# Side-chain swaps in a minibinder against Variovorax guanylate cyclase

Target, guanylate cyclase from Variovorax: MVSADPDPDSDLDALLDVARRSGVREVLARLNARVPHRYTAIYRLSGDMLQCVHLIDKTGAVQPGFLAEVSLQDSFCQFVFRDGIFQTENSAFDHRLDGHPYQGIVVSYHAIPLVLEGRTLFGTLCHLDTVPCDLPAPELDLLQRVAAALPPFLERPAG

Starting minibinder: MSEEEEEKLAEEIVEKMEEKYPDALDELFEIFLEYEETGDEDKLYEKFKKLKERKRKKYGNEAVQPLAQAFALYNNPDIRKYIIEEYRKYRNQ

Predicted complex (target, then binder):
């Protein structure tokens, strides 16, 4: 038996098949299973608020209330929208986040913007945890590819 | 990070807070003790956010970083005991 590197086009195609057959939440479950982060989520921007519209909790526990919604101003998502990506392996030791309300609460955070056709911001696709986590480069690449392909599924119910 | 490195990090953070922000250290551990009794994650995070804001107003952003660091270490079950043990040394507990 020979182990080969992942094929990103095959991984993406498989995830898009999952989106068509089982819906966006199952795509997040598959993404989450590949990484150490406890949570994988989609947040929707509405006005100045971000609302969690899909959440996978790797442990299956009751969702903490702090994950449900946050103002844009208080979120790490503001940096995702500003820069096209935002990543921290540990917010508690990340001086860019000194004074931020979620520093030390959202400890690891790796997020990509979700942009609808016509350049409308939908929100973010992210991996996050309350403990430090790295995101390997191939998983970041996959997350970015999913973020680019997923928006049509966010506007319509999966089959 | 090795167990020795984690223990030393906890010592450094608690020492800094005891020297500069002993009121914040005590209030933080009250929040931890309440969580140990109730298991209420929502209250833990809400009280911690409020604590940070109170200390930001009192001391500025300088106080917020060690609070965030201590809180993050407490949330890591592998390290939690070292934060608690170090706090207790300063309070003879």
């Amino acid at each position: 038996m020979v182990s080969a590197d992942p094929d990103p086009d095959s991984d993406l195609d498989a995830l898009l098949d999952v989106a068509r057959r089982s819906g966006v939440r199952e795509v997040l479950a598959r993404l989450n299973a590949r990484v150490p982060h406890r949570y994988t989520a989609i947040y929707r921007l509405s006005g100045d608020m971000l609302q969690c519209v899909h959440l996978i909790d790797k442990t299956g526990a009751v969702q903490p209330g702090f994950l449900a919604e946050v103002s844009l101003q208080d979120s790490f998502c503001q940096f995702v929208f500003r820069d096209g990506i935002f990543q921290t392996e540990n917010s508690a030791f990340d001086h860019r986040l000194d004074g931020h309300p979620y520093q030390g609460i959202v400890v690891s955070y790796h997020a990509i913007p979700l942009v609808l056709e016509g350049r409308t911001l939908f929100g973010t696709l992210c991996h996050l945890d309350t403990v430090p986590c790295d995101l390997p480069a191939p998983e970041l690449d996959l997350l970015q590819r999913v973020a680019a392909a997923l928006p049509p599924f966010l506007e319509r119910p999966a089959g | 990070m090795s167990e020795e490195e984690e223990e030393k990090l906890a010592e450094e953070i608690v020492e800094k807070m005891e020297e500069k922000y002993p009121d914040a250290l005590d209030e933080l551990f009250e929040i931890f003790l309440e969580y140990e009794e109730t298991g209420d994650e929502d209250k833990l995070y809400e009280k911690f956010k409020k604590l940070k804001e109170r200390k930001r107003k009192k001391y500025g952003n300088e106080a917020v970083q060690p609070l965030a660091q201590a809180f993050a270490l407490y949330n890591n079950p592998d390290i939690r005991k070292y934060i608690i043990e170090e706090y207790r040394k300063y309070r003879n507990q």

Everything said here about structure and binding comes from computational prediction, not measurement.

## p.Gln69Met

Carrying p.Gln69Met, the binder is predicted to bind less well than the template (the best design so far, here the starting one). Gln69, in binder helix 4, rests against target Ala92 and Phe93 and hydrogen-bonds to the Ala92 backbone. Methionine keeps the packing but cannot make that bond, and binder Gln65 also loses its bond to target Asp98. These polar losses may explain the drop.

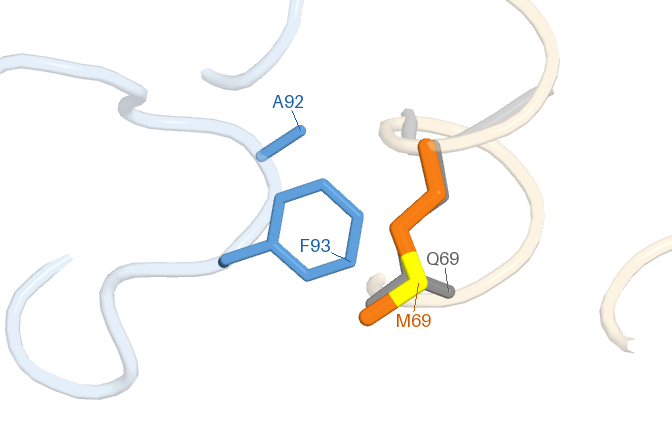
p.Gln69Met beside target Ala92 and Phe93, with the old side chain gray, the new one orange and target residues blue. In every panel, a dashed line is a polar contact in that particular model; a bond that most other predictions lack is treated as absent in the text.

## p.Ile13Lys, p.Tyr45Phe, p.Lys52Arg

After these swaps, the binder is expected to lose much of the template's affinity, and no reliable complex emerges. In the template, Ile13 (helix 1) grazes target Phe93. In helix 3, Tyr45 packs against target Phe66 and Ile105, while Lys52 hydrogen-bonds to the backbone of target His100, Pro101 and Gln103. No single swap can be blamed.

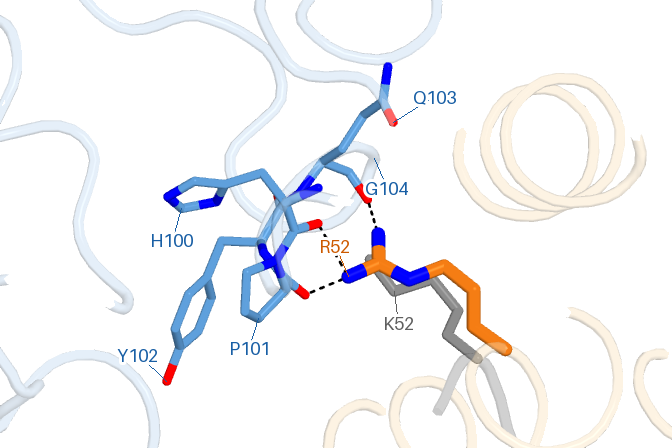
p.Lys52Arg beside target residues His100 through Gly104.

## p.Asp42Gln, p.Gln69Met

This variant is classed as reducing predicted affinity. Asp42, in helix 3, hydrogen-bonds to the backbone of target Gly65, whereas glutamine only rests there. Met69 again gives up the bond to target Ala92. Because p.Gln69Met is unfavorable alone, the effect of Gln42 remains uncertain.

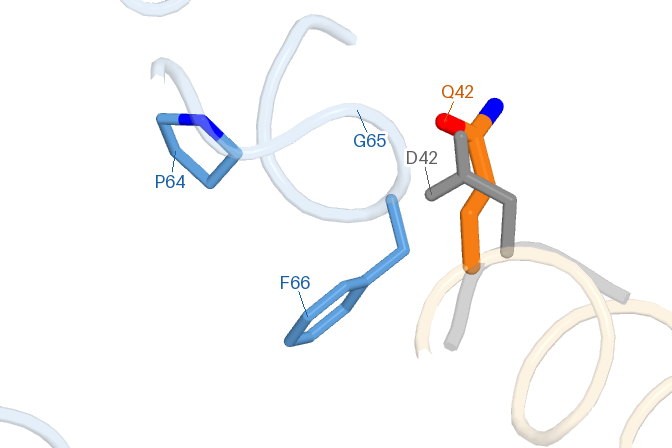
p.Asp42Gln beside target Pro64, Gly65 and Phe66.

## p.Ile13Met, p.Lys49Glu, p.Gln69Lys

Against the template, the computed outcome is a large loss, with no dependable binding pose. Lys49, in helix 3, ordinarily hydrogen-bonds to target Tyr102 and lies against it and Ile105. Glutamate reverses its charge, while the other swaps alter both a light and a firm contact with target Phe93. Their effects cannot be separated.

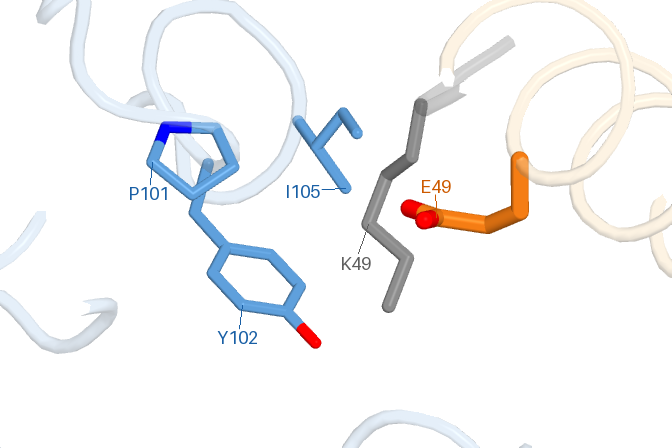
p.Lys49Glu beside target Pro101, Tyr102 and Ile105.

## p.Ile13His, p.Phe48Asn, p.Asn61Met

In this variant, predicted recognition of the target is far poorer than in the template, and the binder cannot be placed with confidence. Asparagine removes the helix 3 ring that covers target Ile105. Asn61, in helix 4, only brushes target Asp98 and Gly99. All three variants that replace Ile13 fare badly, so it might support the fold, but it is never changed alone.

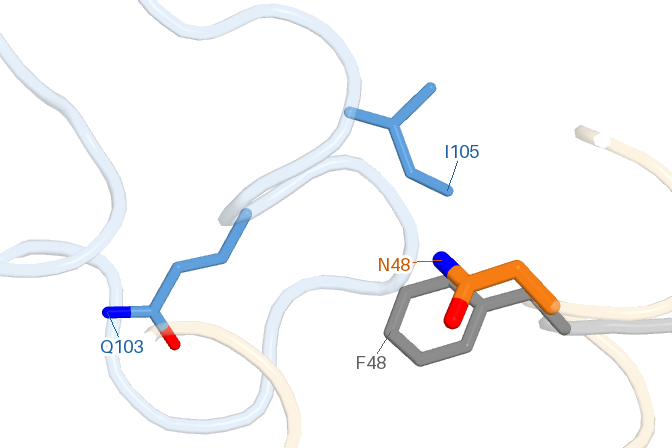
p.Phe48Asn beside target Gln103 and Ile105.

## p.Lys49Ile

Introduced into the template, p.Lys49Ile produces a predicted gain in binding. Isoleucine gives up the hydrogen bond to target Tyr102, keeps the packing against Tyr102 and Ile105, and adds Pro101. Binder Asn61 also settles against target Asp98. A branched hydrocarbon probably suits this largely nonpolar patch better than a flexible, charged chain. This variant becomes the template.

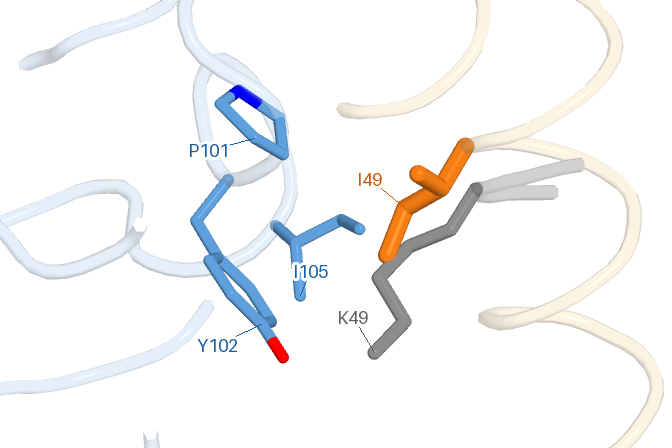
p.Lys49Ile beside target Pro101, Tyr102 and Ile105.

## p.Lys52Asp, p.Asn75Tyr

Carrying these swaps, the binder is predicted to be severely impaired, with no trustworthy pose. Lys52 donates hydrogen bonds to backbone carbonyls of the target loop around Pro101, which a short, negative aspartate cannot do. That is a plausible cause, but tyrosine also adds bulk in helix 4, where Asn75 just reaches target Thr130.

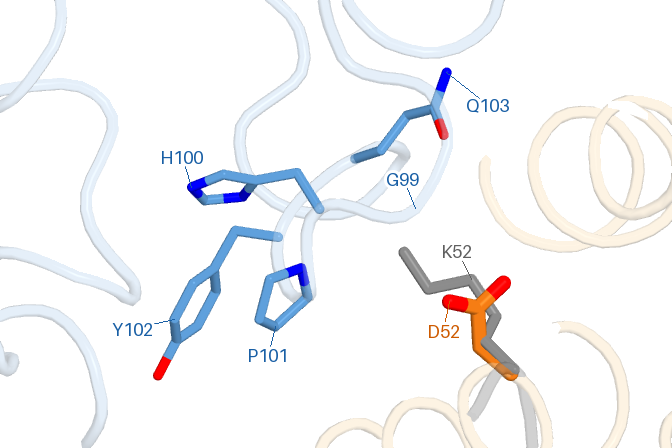
p.Lys52Asp, with the variant laid onto the earlier design's pose, beside target residues Gly99 through Gln103.

## p.Asn61Gln, p.Gln65Asn, p.Ala68Val

After these helix 4 swaps, the binder is expected to gain affinity over the template. Gln61 keeps the contact with target Asp98, and Val68 presents more nonpolar surface than alanine to the same target residues, Ala92 and Gln103. The shorter Asn65 loses hydrogen bonds to target His95 and Asp98.

Elsewhere, binder Asp42 gains a bond to the target Phe66 backbone, while Gln69 loses its bond to Ala92. Better packing may outweigh the lost bonds, though no swap is isolated. All three enter the template.

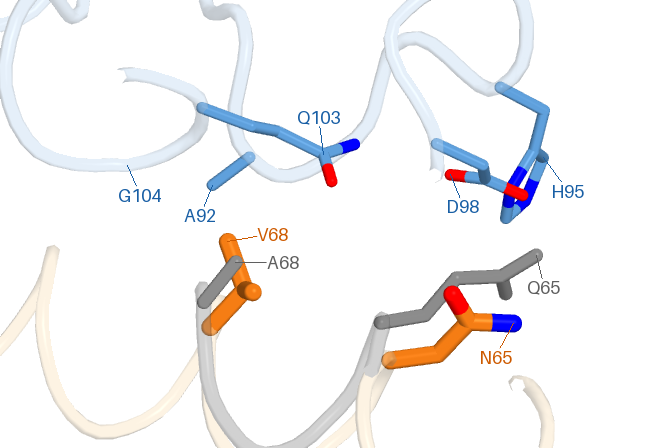
p.Ala68Val and p.Gln65Asn beside target Ala92, His95, Asp98, Gln103 and Gly104.

## p.Leu9Ile, p.Asp42Phe, p.Phe48Met

This variant is classed as sharply reducing predicted affinity. In helix 1, Ile9 largely loses leucine's contact with target Phe93. Phe42 rests on target Gly65 but cannot make aspartate's bonds to the Gly65 and Phe66 backbone, while Met48 still covers Ile105. The lost contacts are likely contributors, and a new salt bridge between binder Glu41 and target Arg38 does not offset the damage.

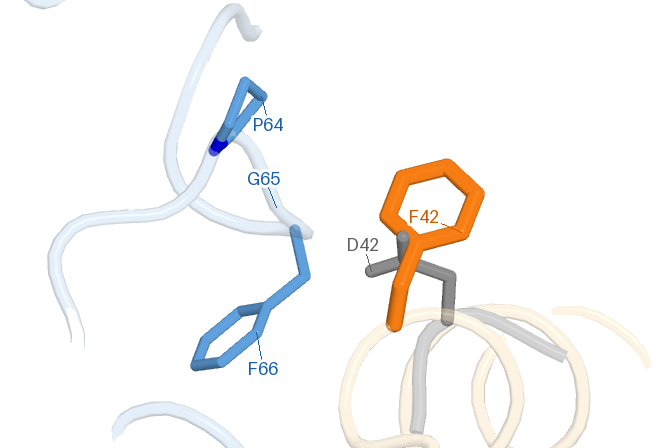
p.Asp42Phe beside target Pro64, Gly65 and Phe66.

## p.Leu33Val, p.Phe48His

Against the template, the computed outcome is a gain. Position 33, in helix 2, has no lasting target contact with either side chain. His48 keeps a flat ring against target Ile105, though a more polar one. Binder Ala72 gains contact with target Gly104, and Lys52 loses its bond to target His100. These shifts do not clearly explain the improvement. Both swaps join the template.

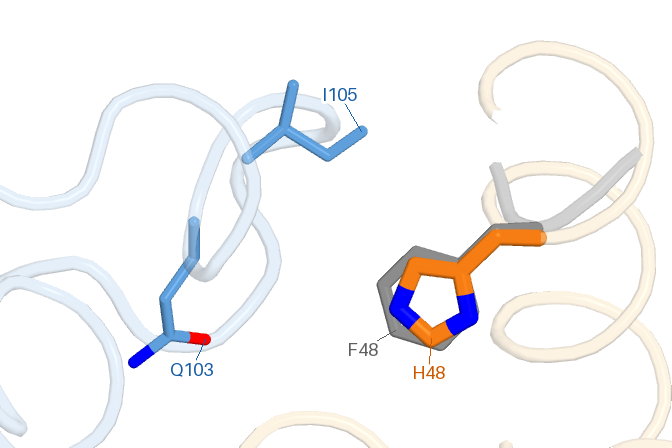
p.Phe48His beside target Gln103 and Ile105.

## p.Asn65Leu, p.Ala72Ser

In this variant, predicted recognition is far poorer than in the template. In helix 4, Leu65 packs against target His95, which asparagine only skims. Ser72, however, trades alanine's close fit on target Gly104 for faint contacts, and binder Arg56 leaves target Gly99. A poorly satisfied hydroxyl, or a hydrocarbon near target Asp98, could be responsible.

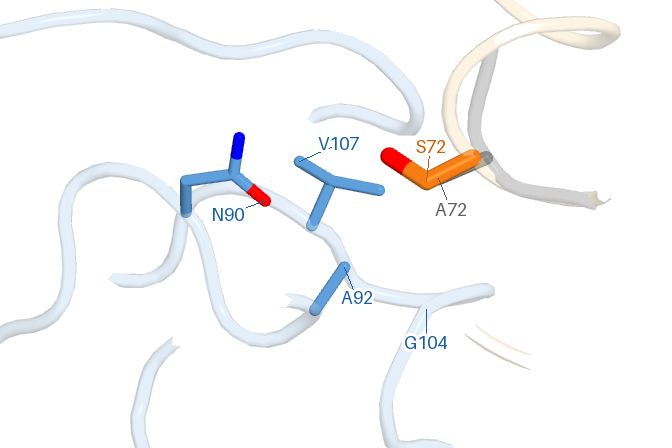
p.Ala72Ser beside target Asn90, Ala92, Gly104 and Val107.

## p.Tyr45Phe, p.Gln69Ser, p.Asn75Ala

Introduced into the template, these swaps produce a large predicted loss. Phe45 keeps tyrosine's packing and adds target Thr130. Ser69 is too short to hold target Ala92 and Phe93, and Ala75 only grazes target Val131. Binder Phe71, Ala72 and Asn76 also lose their contacts, suggesting that helix 4 sits less snugly.

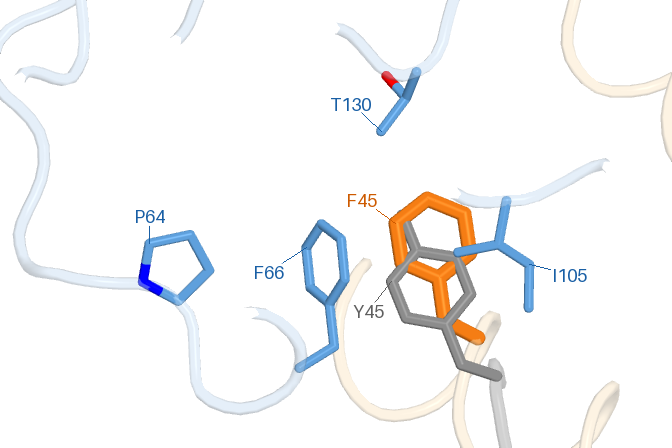
p.Tyr45Phe beside target Pro64, Phe66, Ile105 and Thr130.

## p.Tyr45Gly

Carrying p.Tyr45Gly, the binder is predicted to bind far more weakly than the template. Glycine loses target Phe66 and scarcely reaches Ile105, and binder Ala72 and Asn76 lose their contacts too. This lone swap shows that Tyr45 matters, probably because its ring covers two hydrophobic target residues. Glycine may also destabilize helix 3.

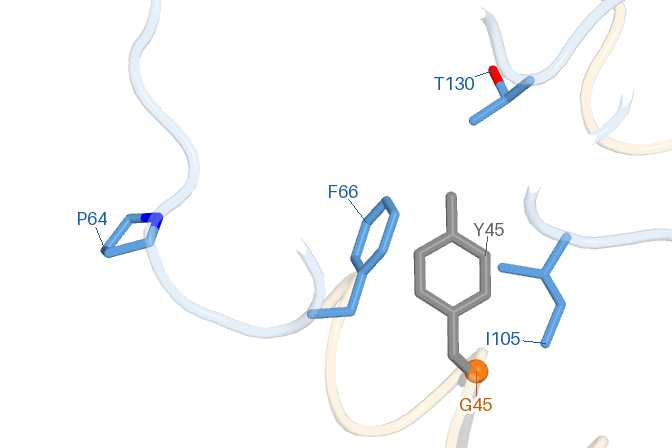
p.Tyr45Gly beside target Pro64, Phe66, Ile105 and Thr130.

## p.Met17Leu, p.Glu53Arg, p.Phe71Gln

After these swaps, the binder is expected to gain affinity over the template. Positions 17 (helix 1) and 53 (helix 3) make no persistent target contact before or after. In helix 4, Gln71 gives up phenylalanine's packing against target Ile105 and only skims Gly104.

Binder Asn75 now hydrogen-bonds to the backbone of target Gly104 and Thr130, and Glu41 meets target Phe66. Removing the ring may let the helix reseat, but the distant swaps could also contribute. All three pass into the template.

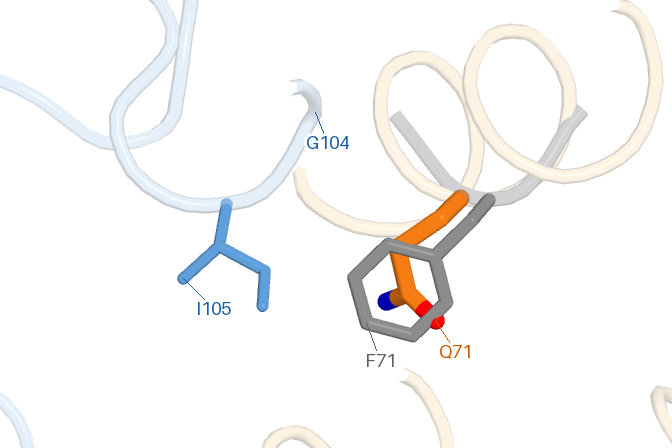
p.Phe71Gln beside target Gly104 and Ile105.

## p.Asp42Glu, p.Tyr45His, p.Lys52Arg

This helix 3 variant is classed as reducing predicted affinity. Glu42 keeps aspartate's charge but loses the bonds to target Gly65 and Phe66, suggesting that length matters. His45 holds target Phe66 and Ile105 but misses Thr130, while Arg52 preserves the bonds to target Pro101 and Gln103. Binder residues 48, 49 and 56 each lose a contact as well. The template stays.

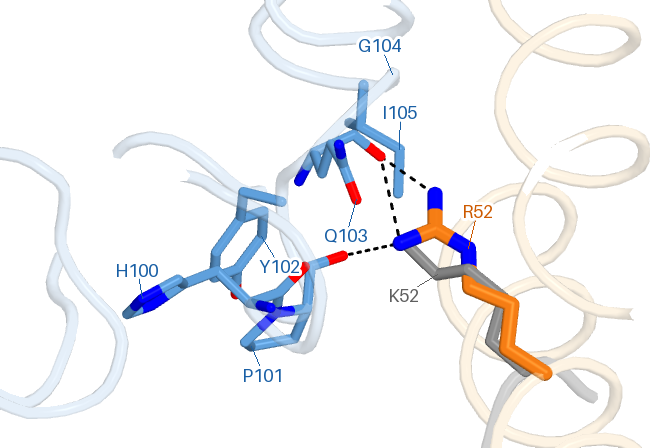
p.Lys52Arg beside target residues His100 through Ile105.

## The final design and what the target wants

The best design is the template completed by p.Met17Leu, p.Glu53Arg and p.Phe71Gln. It has a confidently modelled interface and is predicted to bind far better than the starting binder.

Final sequence: MSEEEEEKLAEEIVEKLEEKYPDALDELFEIFVEYEETGDEDKLYEKHIKLKRRKRKKYGQEAVNPLVQAQALYNNPDIRKYIIEEYRKYRNQ

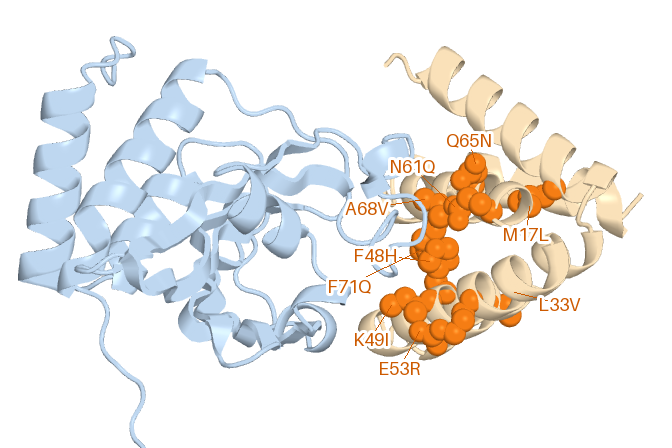
The final complex, with the target pale blue, the binder pale orange and side chains that differ from the start as orange spheres.

The predictions favor covering target Phe66, Pro101, Tyr102 and Ile105 with helix 3: a large aromatic Tyr45, a branched nonpolar Ile49 and a ring such as His48. Around this patch, they favor polar groups that reach the target backbone: short Asp42 for Gly65 and Phe66, positive Lys52 for Pro101 and Gln103, and Asn75 for Gly104 and Thr130. Binder Leu9, Val68 and Gln69 cover the target's Ala92 and Phe93 region.

The clearest swaps to avoid are glycine at binder position 45 and methionine at 69, each unfavorable alone. With less certainty, since they occur only in combinations, the predictions also disfavor acids at 49 or 52, longer side chains at 42, serine at 69 or 72, and replacing Ile13.